# Edits to a minibinder against adenosylcobinamide kinase

The target is a bacterial adenosylcobinamide kinase.

Target sequence: MLYLITGGSGSGKSEYAENIAVSKHQLEFPDGTLYYIAAMYPYDDECRERIKKHREMRKGKGFQTIECFTNLEKLQVEKKDVVLVECMSNLLANEMYREEGRIKGRGKEGERQLEAAILDEIIRLERQAGCLVVVTNEIFSAGAEYGEETEEYLRFLGKINVFLAQMAERAEEIVYTIPVPLK

Starting binder sequence: RLRRAAEVILRYARRSTNPEEALRVAEQFLDAYEEEVDDEDLDDELRELVAQIRELAEAYRAAQ

The predicted pose of the binder on its target:
Amino acid sequence: MLYLITGGSGSGKSEYAENIAVSKHQLEFPDGTLYYIAAMYPYDDECRERIKKHREMRKGKGFQTIECFTNLEKLQVEKKDVVLVECMSNLLANEMYREEGRIKGRGKEGERQLEAAILDEIIRLERQAGCLVVVTNEIFSAGAEYGEETEEYLRFLGKINVFLAQMAERAEEIVYTIPVPLK
Amino acid sequence: RLRRAAEVILRYARRSTNPEEALRVAEQFLDAYEEEVDDEDLDDELRELVAQIRELAEAYRAAQ
């Protein structure tokens, strides 16, 4: 099962996604682990403050945090587990711009690398977990959140968002804290 | 970004085939809007969007 949650910065998407994952864990997967996959890398003080804010927001909700900046393949979970991935825009940036990242090509080569590094691993995690909740950003907000973005980054993020929207059983955009169905 | 939210919600409510979800979305927006914005602080464009959302909410209520 895959839930897709998207929205702009400050939309309330993180809290909404956390509440979905907590609810699924409590009601449907009480014997499993509730994982929070933290993809934001602490580049500078602004990033560290945002990481701290998100940690305080999820405090007491029962999440076990795993830092995973690249290579989702290293995550091994069970069918009874609930997994929240936050977020795809950070993961993509890490895979493209960090030294250890796996998406270094452009055009069709970059698309093959994107498929292997991210899309195939999301398919695997969805099969392994009982419930996978994925947070991503809308294309328009991604540029504002990370400043100037390359055209290739925005194109790849769009491909990820389309793929996730097609795959997901539930997909919602959070605007002004209001969940609006996408499908 | 109240205006962006109004645009998204209006587009969804007009094309939705689920009247309960459309009404929920419209009502949640109107409740949030009325808590944060005074009428005298509206620009004309946002006022018009809100009026259309209200009209759709009323239509969905009447259909129930």
């Amino acid at each position: 099962m895959l839930y897709l949650i998207t929205g702009g910065s400050g939309s309330g998407k993180s809290e909404y996604a956390e509440n979905i994952a907590v609810s699924k864990h409590q009601l449907e997967f009480p014997d499993g682990t509730l994982y929070y996959i933290a993809a934001m890398y602490p580049y500078d003080d602004e990033c560290r403050e945002r990481i701290k804010k998100h940690r305080e927001m999820r405090k007491g909700k029962g999440f076990q945090t795993i830092e995973c900046f690249t290579n989702l393949e290293k995550l091994q979970v069970e069918k009874k587990d609930v997994v929240l991935v936050e977020c795809m825009s950070n993961l993509l940036a890490n895979e493209m711009y960090r030294e250890e990242g796996r998406i270094k090509g452009r055009g069709k080569e970059g698309e093959r690398q994107l498929e292997a590094a991210i899309l195939d691993e999301i398919i695997r995690l969805e099969r392994q977990a009982g419930c996978l909740v994925v947070v991503t950003n809308e294309i328009f907000s991604a540029g504002a959140e990370y400043g100037e973005e390359t055209e290739e980054y925005l194109r790849f993020l769009g491909k990820i968002n389309v793929f996730l929207a097609q795959m997901a059983e539930r997909a919602e955009e959070i605007v002004y804290t209001i969940p609006v169905p996408l499908k | 970004r109240l205006r962006r939210a109004a645009e998204v919600i209006l587009r969804y409510a007009r094309r939705s085939t689920n009247p309960e979800e459309a009404l929920r979305v419209a009502e949640q927006f109107l409740d949030a809007y009325e808590e944060e914005v005074d009428d005298e602080d509206l620009d004309d464009e946002l006022r018009e969007l809100v009026a259309q959302i209200r009209e759709l909410a009323e239509a969905y209520r009447a259909a129930q």

All structures and binding effects described here are predicted by computation, and none has been measured.

## The two helices facing target residues 175 to 181

The first variant makes two edits in binder helix 1, I9L and Y12H. In the starting design, I9 rests against target V175 and I178, and Y12 lies on target V180 and P181. Predicted binding is greatly reduced. The complex cannot be modelled with confidence, so no contacts can be assigned to the new residues. Histidine offers a smaller, more polar ring to a nonpolar patch, but this variant cannot separate that change from the one at position 9.

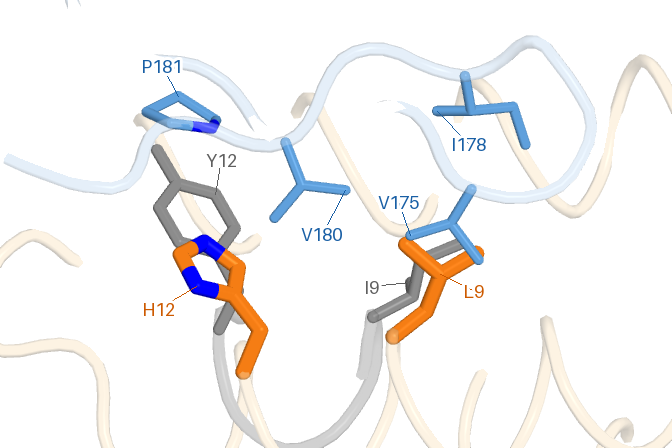
Binder edits I9L and Y12H near target V175, I178, V180 and P181, with old side chains in gray, new ones in orange and target residues in blue. Only one of the repeated predictions is pictured each time, with dashes for its possible hydrogen bonds; some don't hold up in repeat predictions, and the text doesn't count them.

The next variant carries I9L alone, replacing the isoleucine that meets target V175 and I178 with its isomer. Predicted binding again falls sharply, and no reliable placement emerges. This edit is therefore enough for a loss like the previous one. Leucine is similarly hydrophobic but branches farther from the backbone, which suggests that shape matters here.

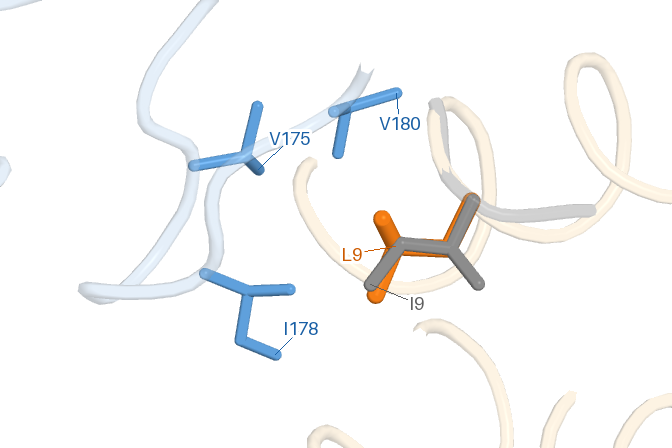
Binder edit I9L with target V175, I178 and V180.

In binder helix 2, V25F is combined with Q28Y. V25 only grazes the target from I178 to P181, while Q28 sits against I178. The pair reduces predicted binding severely and leaves the binder's position uncertain. The added rings may crowd a space suited to smaller side chains, though either edit could be responsible.

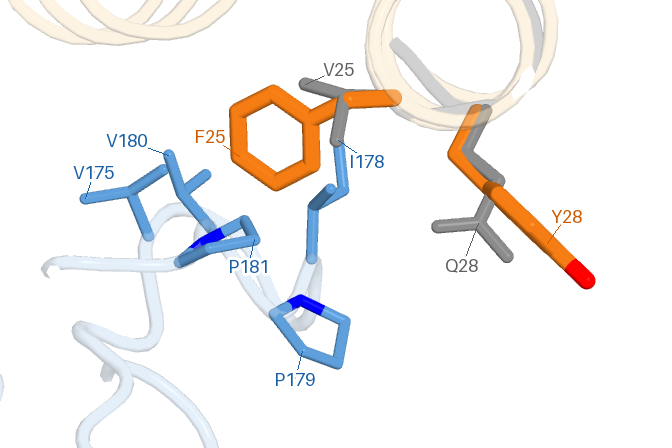
Binder edits V25F and Q28Y, with the variant laid onto the earlier design's pose, beside target V175, I178, P179, V180 and P181.

A5V enlarges the helix 1 alanine that lies against target V175. The result is a large reduction in predicted binding, with no dependable model of the complex. Valine may be too bulky for this close approach, and it also favors helices less than alanine does.

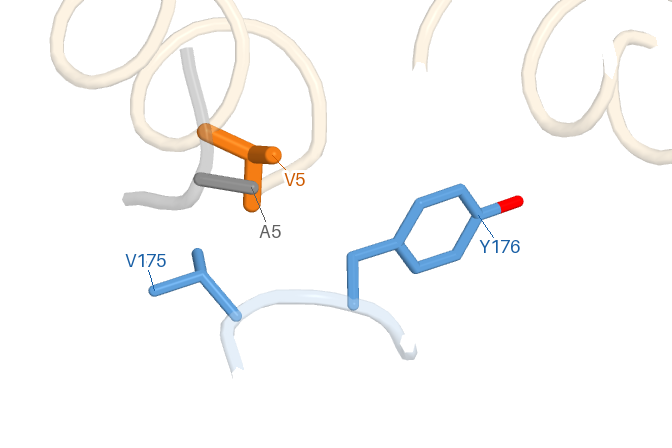
Binder edit A5V with target V175 and Y176.

E21F puts an aromatic ring in place of a helix 2 glutamate that just brushes target P181. Predicted binding is much reduced, and the binder has no well-defined placement. Aromatic rings often stack well on proline, and the faint original contact does not explain so large a loss.

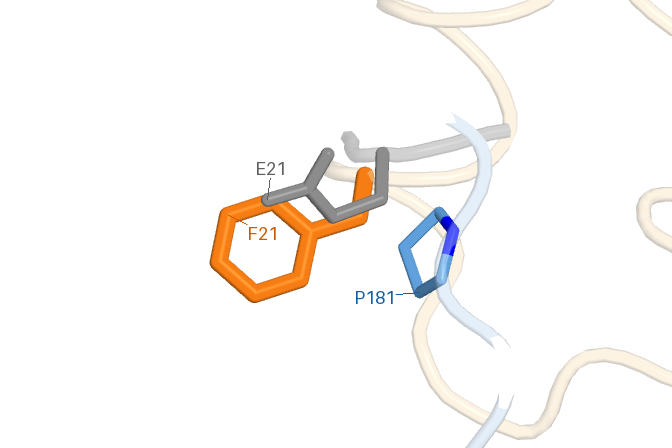
Binder edit E21F with target P181.

A5M exchanges the alanine against target V175 for a long, flexible side chain. Here too, predicted binding drops steeply and the arrangement of the complex is uncertain. Methionine is well suited to helices, so limited room is the simplest inference that covers both edits at position 5.

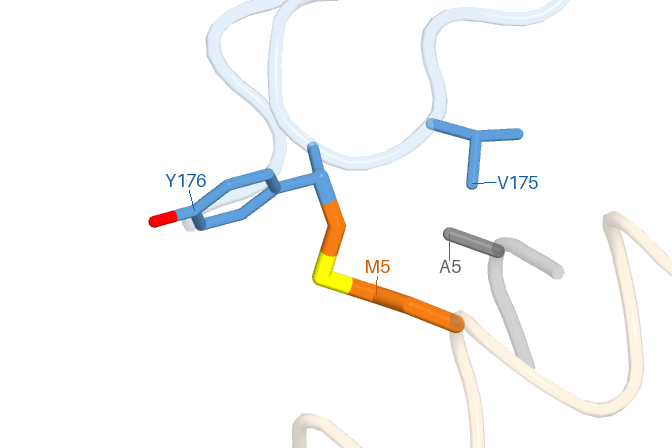
Binder edit A5M with target V175 and Y176.

## Helix 1, from target E173 to P181

R4N replaces a binder arginine that makes only marginal contact with target E173. Predicted binding is essentially unchanged, and the edit is not kept. N4 has no persistent contact with the target. The arginine apparently contributes little, despite having a charge opposite to that of the nearby glutamate.

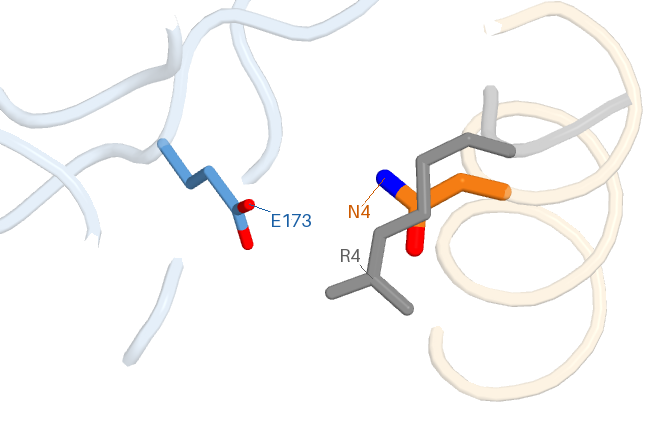
Binder edit R4N with target E173.

Y12L swaps the binder tyrosine lying on target V180 and P181 for an aliphatic residue. This greatly reduces predicted binding, and no trustworthy complex is obtained. Hydrophobicity alone seems insufficient, and the broad, flat ring probably covers the valine and proline in a way that leucine cannot. The earlier variant containing Y12H is compatible with this reading but does not test it, because it also contained I9L.

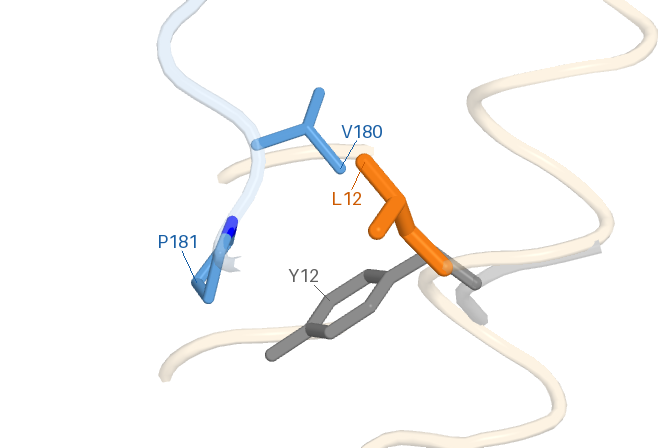
Binder edit Y12L, with the variant laid onto the earlier design's pose, beside target V180 and P181.

V8K places a lysine in helix 1 where valine rests on target V175. Predicted binding is improved, and this variant replaces the starting sequence as the best design so far. K8 forms salt bridges with target E138 and E173 while lying against E173 and V175. The likely advantage is that lysine's hydrocarbon stem preserves the nonpolar contact while its charged tip reaches acidic residues that valine could not use. Other contacts shift as well: binder V25 settles against target V180, binder F29 meets target Y176, and binder A5 loses its contact with V175.

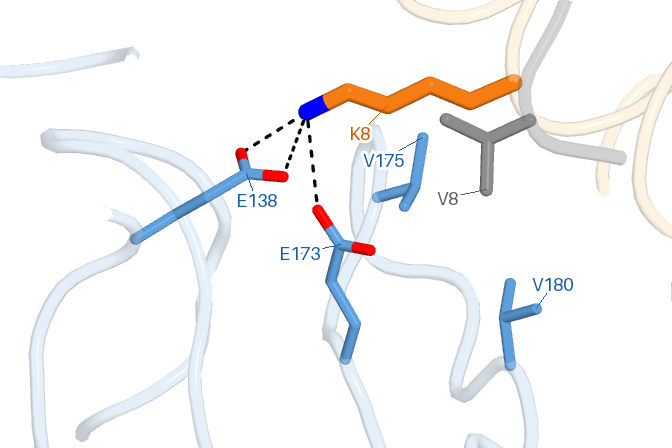
Binder edit V8K with target E138, E173, V175 and V180.

## Helix 2 and the surroundings of target Y176

With K8 in place, the next variant adds D31A in binder helix 2 and V37K in the following loop. D31 has no lasting contact with the target, and V37 only skims target Y176. Predicted binding stays about the same, so neither edit is carried forward. Neither new residue engages the target steadily, and the contact between binder F29 and Y176 disappears. Both positions seem peripheral, and K37, unlike K8, finds no acidic partner on the target.

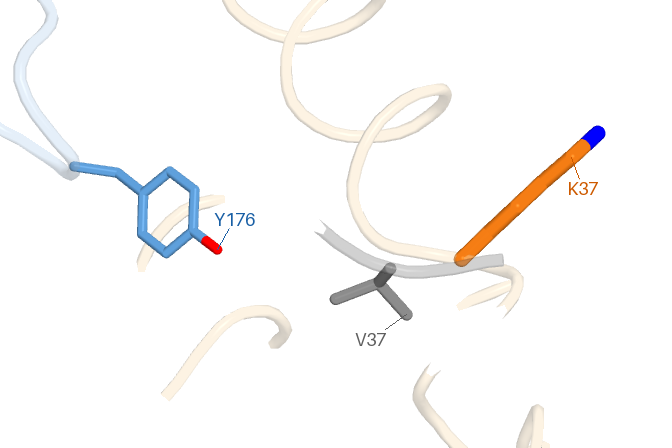
Binder edit V37K with target Y176.

A13L in helix 1 and A32I in helix 2 are then made together on the K8 design. Binder A13 makes no regular contact with the target, whereas A32 sits against target Y176. Predicted binding is greatly improved, and the variant becomes the best design so far, carrying V8K, A13L and A32I.

I32 reaches both Y176 and I178 of the target, plausibly filling nonpolar space that alanine left open. L13 still does not engage the target, although it might help the binder's helices fit together. Elsewhere, binder R15 gains a hydrogen bond to the backbone of target P181, while I9 loses contact with target I178, V25 with V180, and F29 with Y176. The improvement cannot be assigned to either edit alone.

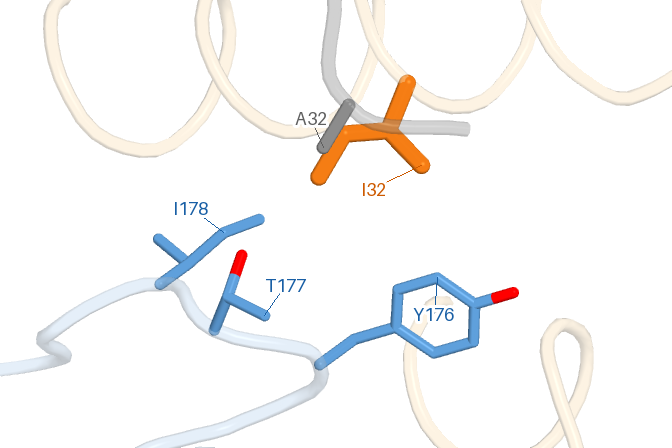
Binder edit A32I with target Y176, T177 and I178.

## Side chains near target I178 and away from the interface

F29Q makes a polar residue of the helix 2 phenylalanine that rests on target I178. Relative to the best design so far, predicted binding is strongly reduced, and the complex no longer has a reliable geometry. An amide is probably a poor substitute for a nonpolar ring against isoleucine, and the edit may also disturb the binder's own core.

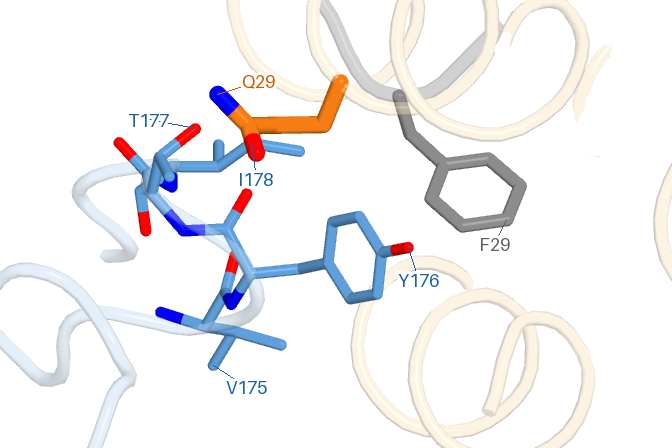
Binder edit F29Q, with the variant laid onto the earlier design's pose, beside target V175, Y176, T177 and I178.

Another variant pairs R4G with F29W. In the best design so far, binder R4 lightly touches target E138 and F140, and F29 lies against I178. Predicted binding is reduced, though less drastically than with F29Q. G4 makes no steady target contact, while W29 retains the contact with I178. The larger ring may fit less well, or glycine may loosen helix 1. The earlier tolerance of R4N does not settle the question, since glycine also makes the backbone more flexible.

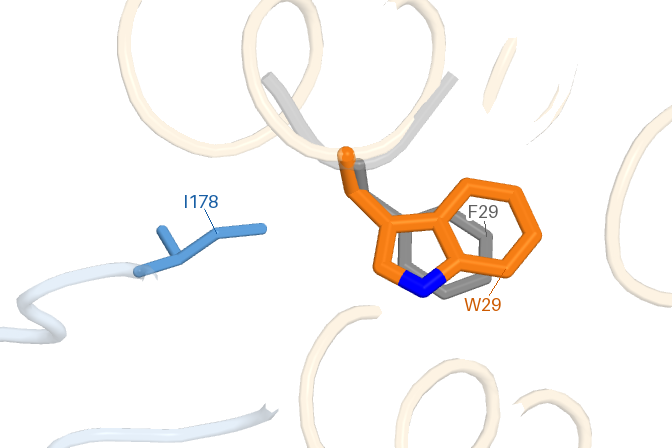
Binder edit F29W with target I178.

A51V alters a residue in binder helix 3 that has no sustained contact with the target. The edit leaves predicted binding practically unchanged and is not retained. V51 likewise stays clear of the target, which probably explains the lack of effect.

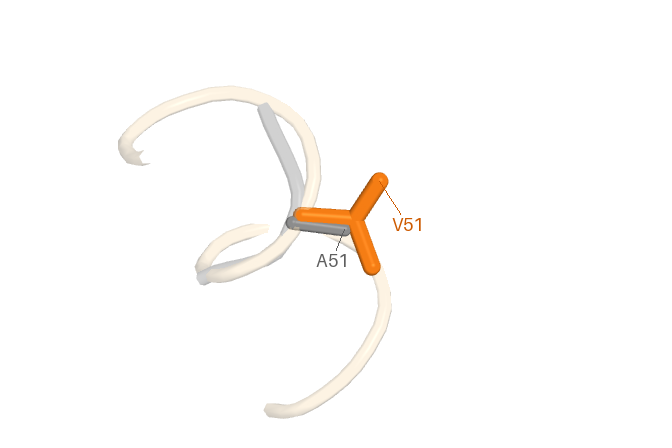
Binder edit A51V, with no target residue close enough to be drawn.

R24K and F29H are combined in binder helix 2. R24 donates a hydrogen bond to the backbone of target P179, and F29 contacts target I178. A large reduction in predicted binding follows, with no credible placement of the binder. Lysine may not reproduce arginine's reach and bonding geometry, and histidine brings polarity to a position where glutamine was poorly tolerated. Their separate effects are unknown.

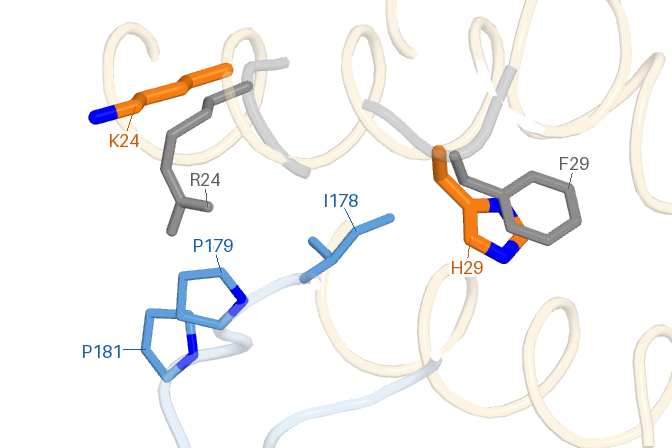
Binder edits R24K and F29H with target I178, P179 and P181.

## The resulting interface

The best design overall carries V8K, A13L and A32I. Its predicted binding is greatly improved over that of the starting design, and its interface is modelled with confidence.

Final binder sequence: RLRRAAEKILRYLRRSTNPEEALRVAEQFLDIYEEEVDDEDLDDELRELVAQIRELAEAYRAAQ

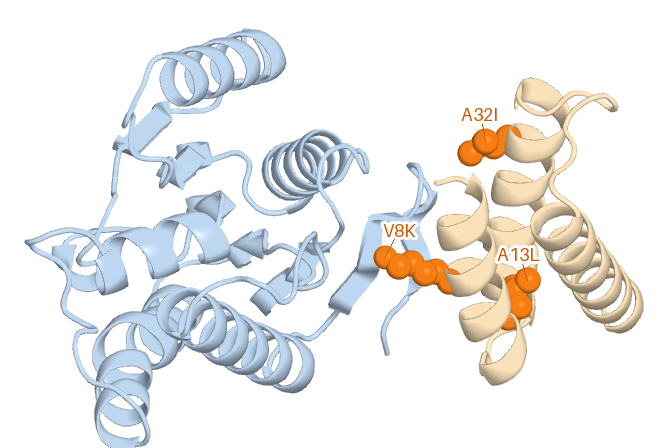
The whole final complex, with the target in pale blue, the binder in pale orange and the side chains that differ from the start as orange spheres.

The predictions favor closely fitted nonpolar side chains along target residues V175 to P181. On the binder, these are isoleucine at 9 against V175, tyrosine at 12 over V180 and P181, and phenylalanine at 29 against I178, which Q28 also touches. Isoleucine at 32 spans Y176 and I178, with its predicted benefit seen only alongside L13. Position 5 appears to need a small residue, and in the final model it joins binder R1 and L2 around target Y176.

Polar contacts border this patch. Lysine at 8, the only edit to improve predicted binding by itself, pairs with target E138 and E173. Binder R15 and R24 hydrogen-bond to the backbone at P181 and P179, respectively, and E36 hydrogen-bonds to Y176, although none of these three was tested alone.

The predictions argue against added bulk at 5, leucine at 9 or 12, phenylalanine at 21, aromatic residues at 25 and 28 together, and polar residues at 29. The edits tried at 31, 37 and 51, like asparagine at 4, offer no predicted gain.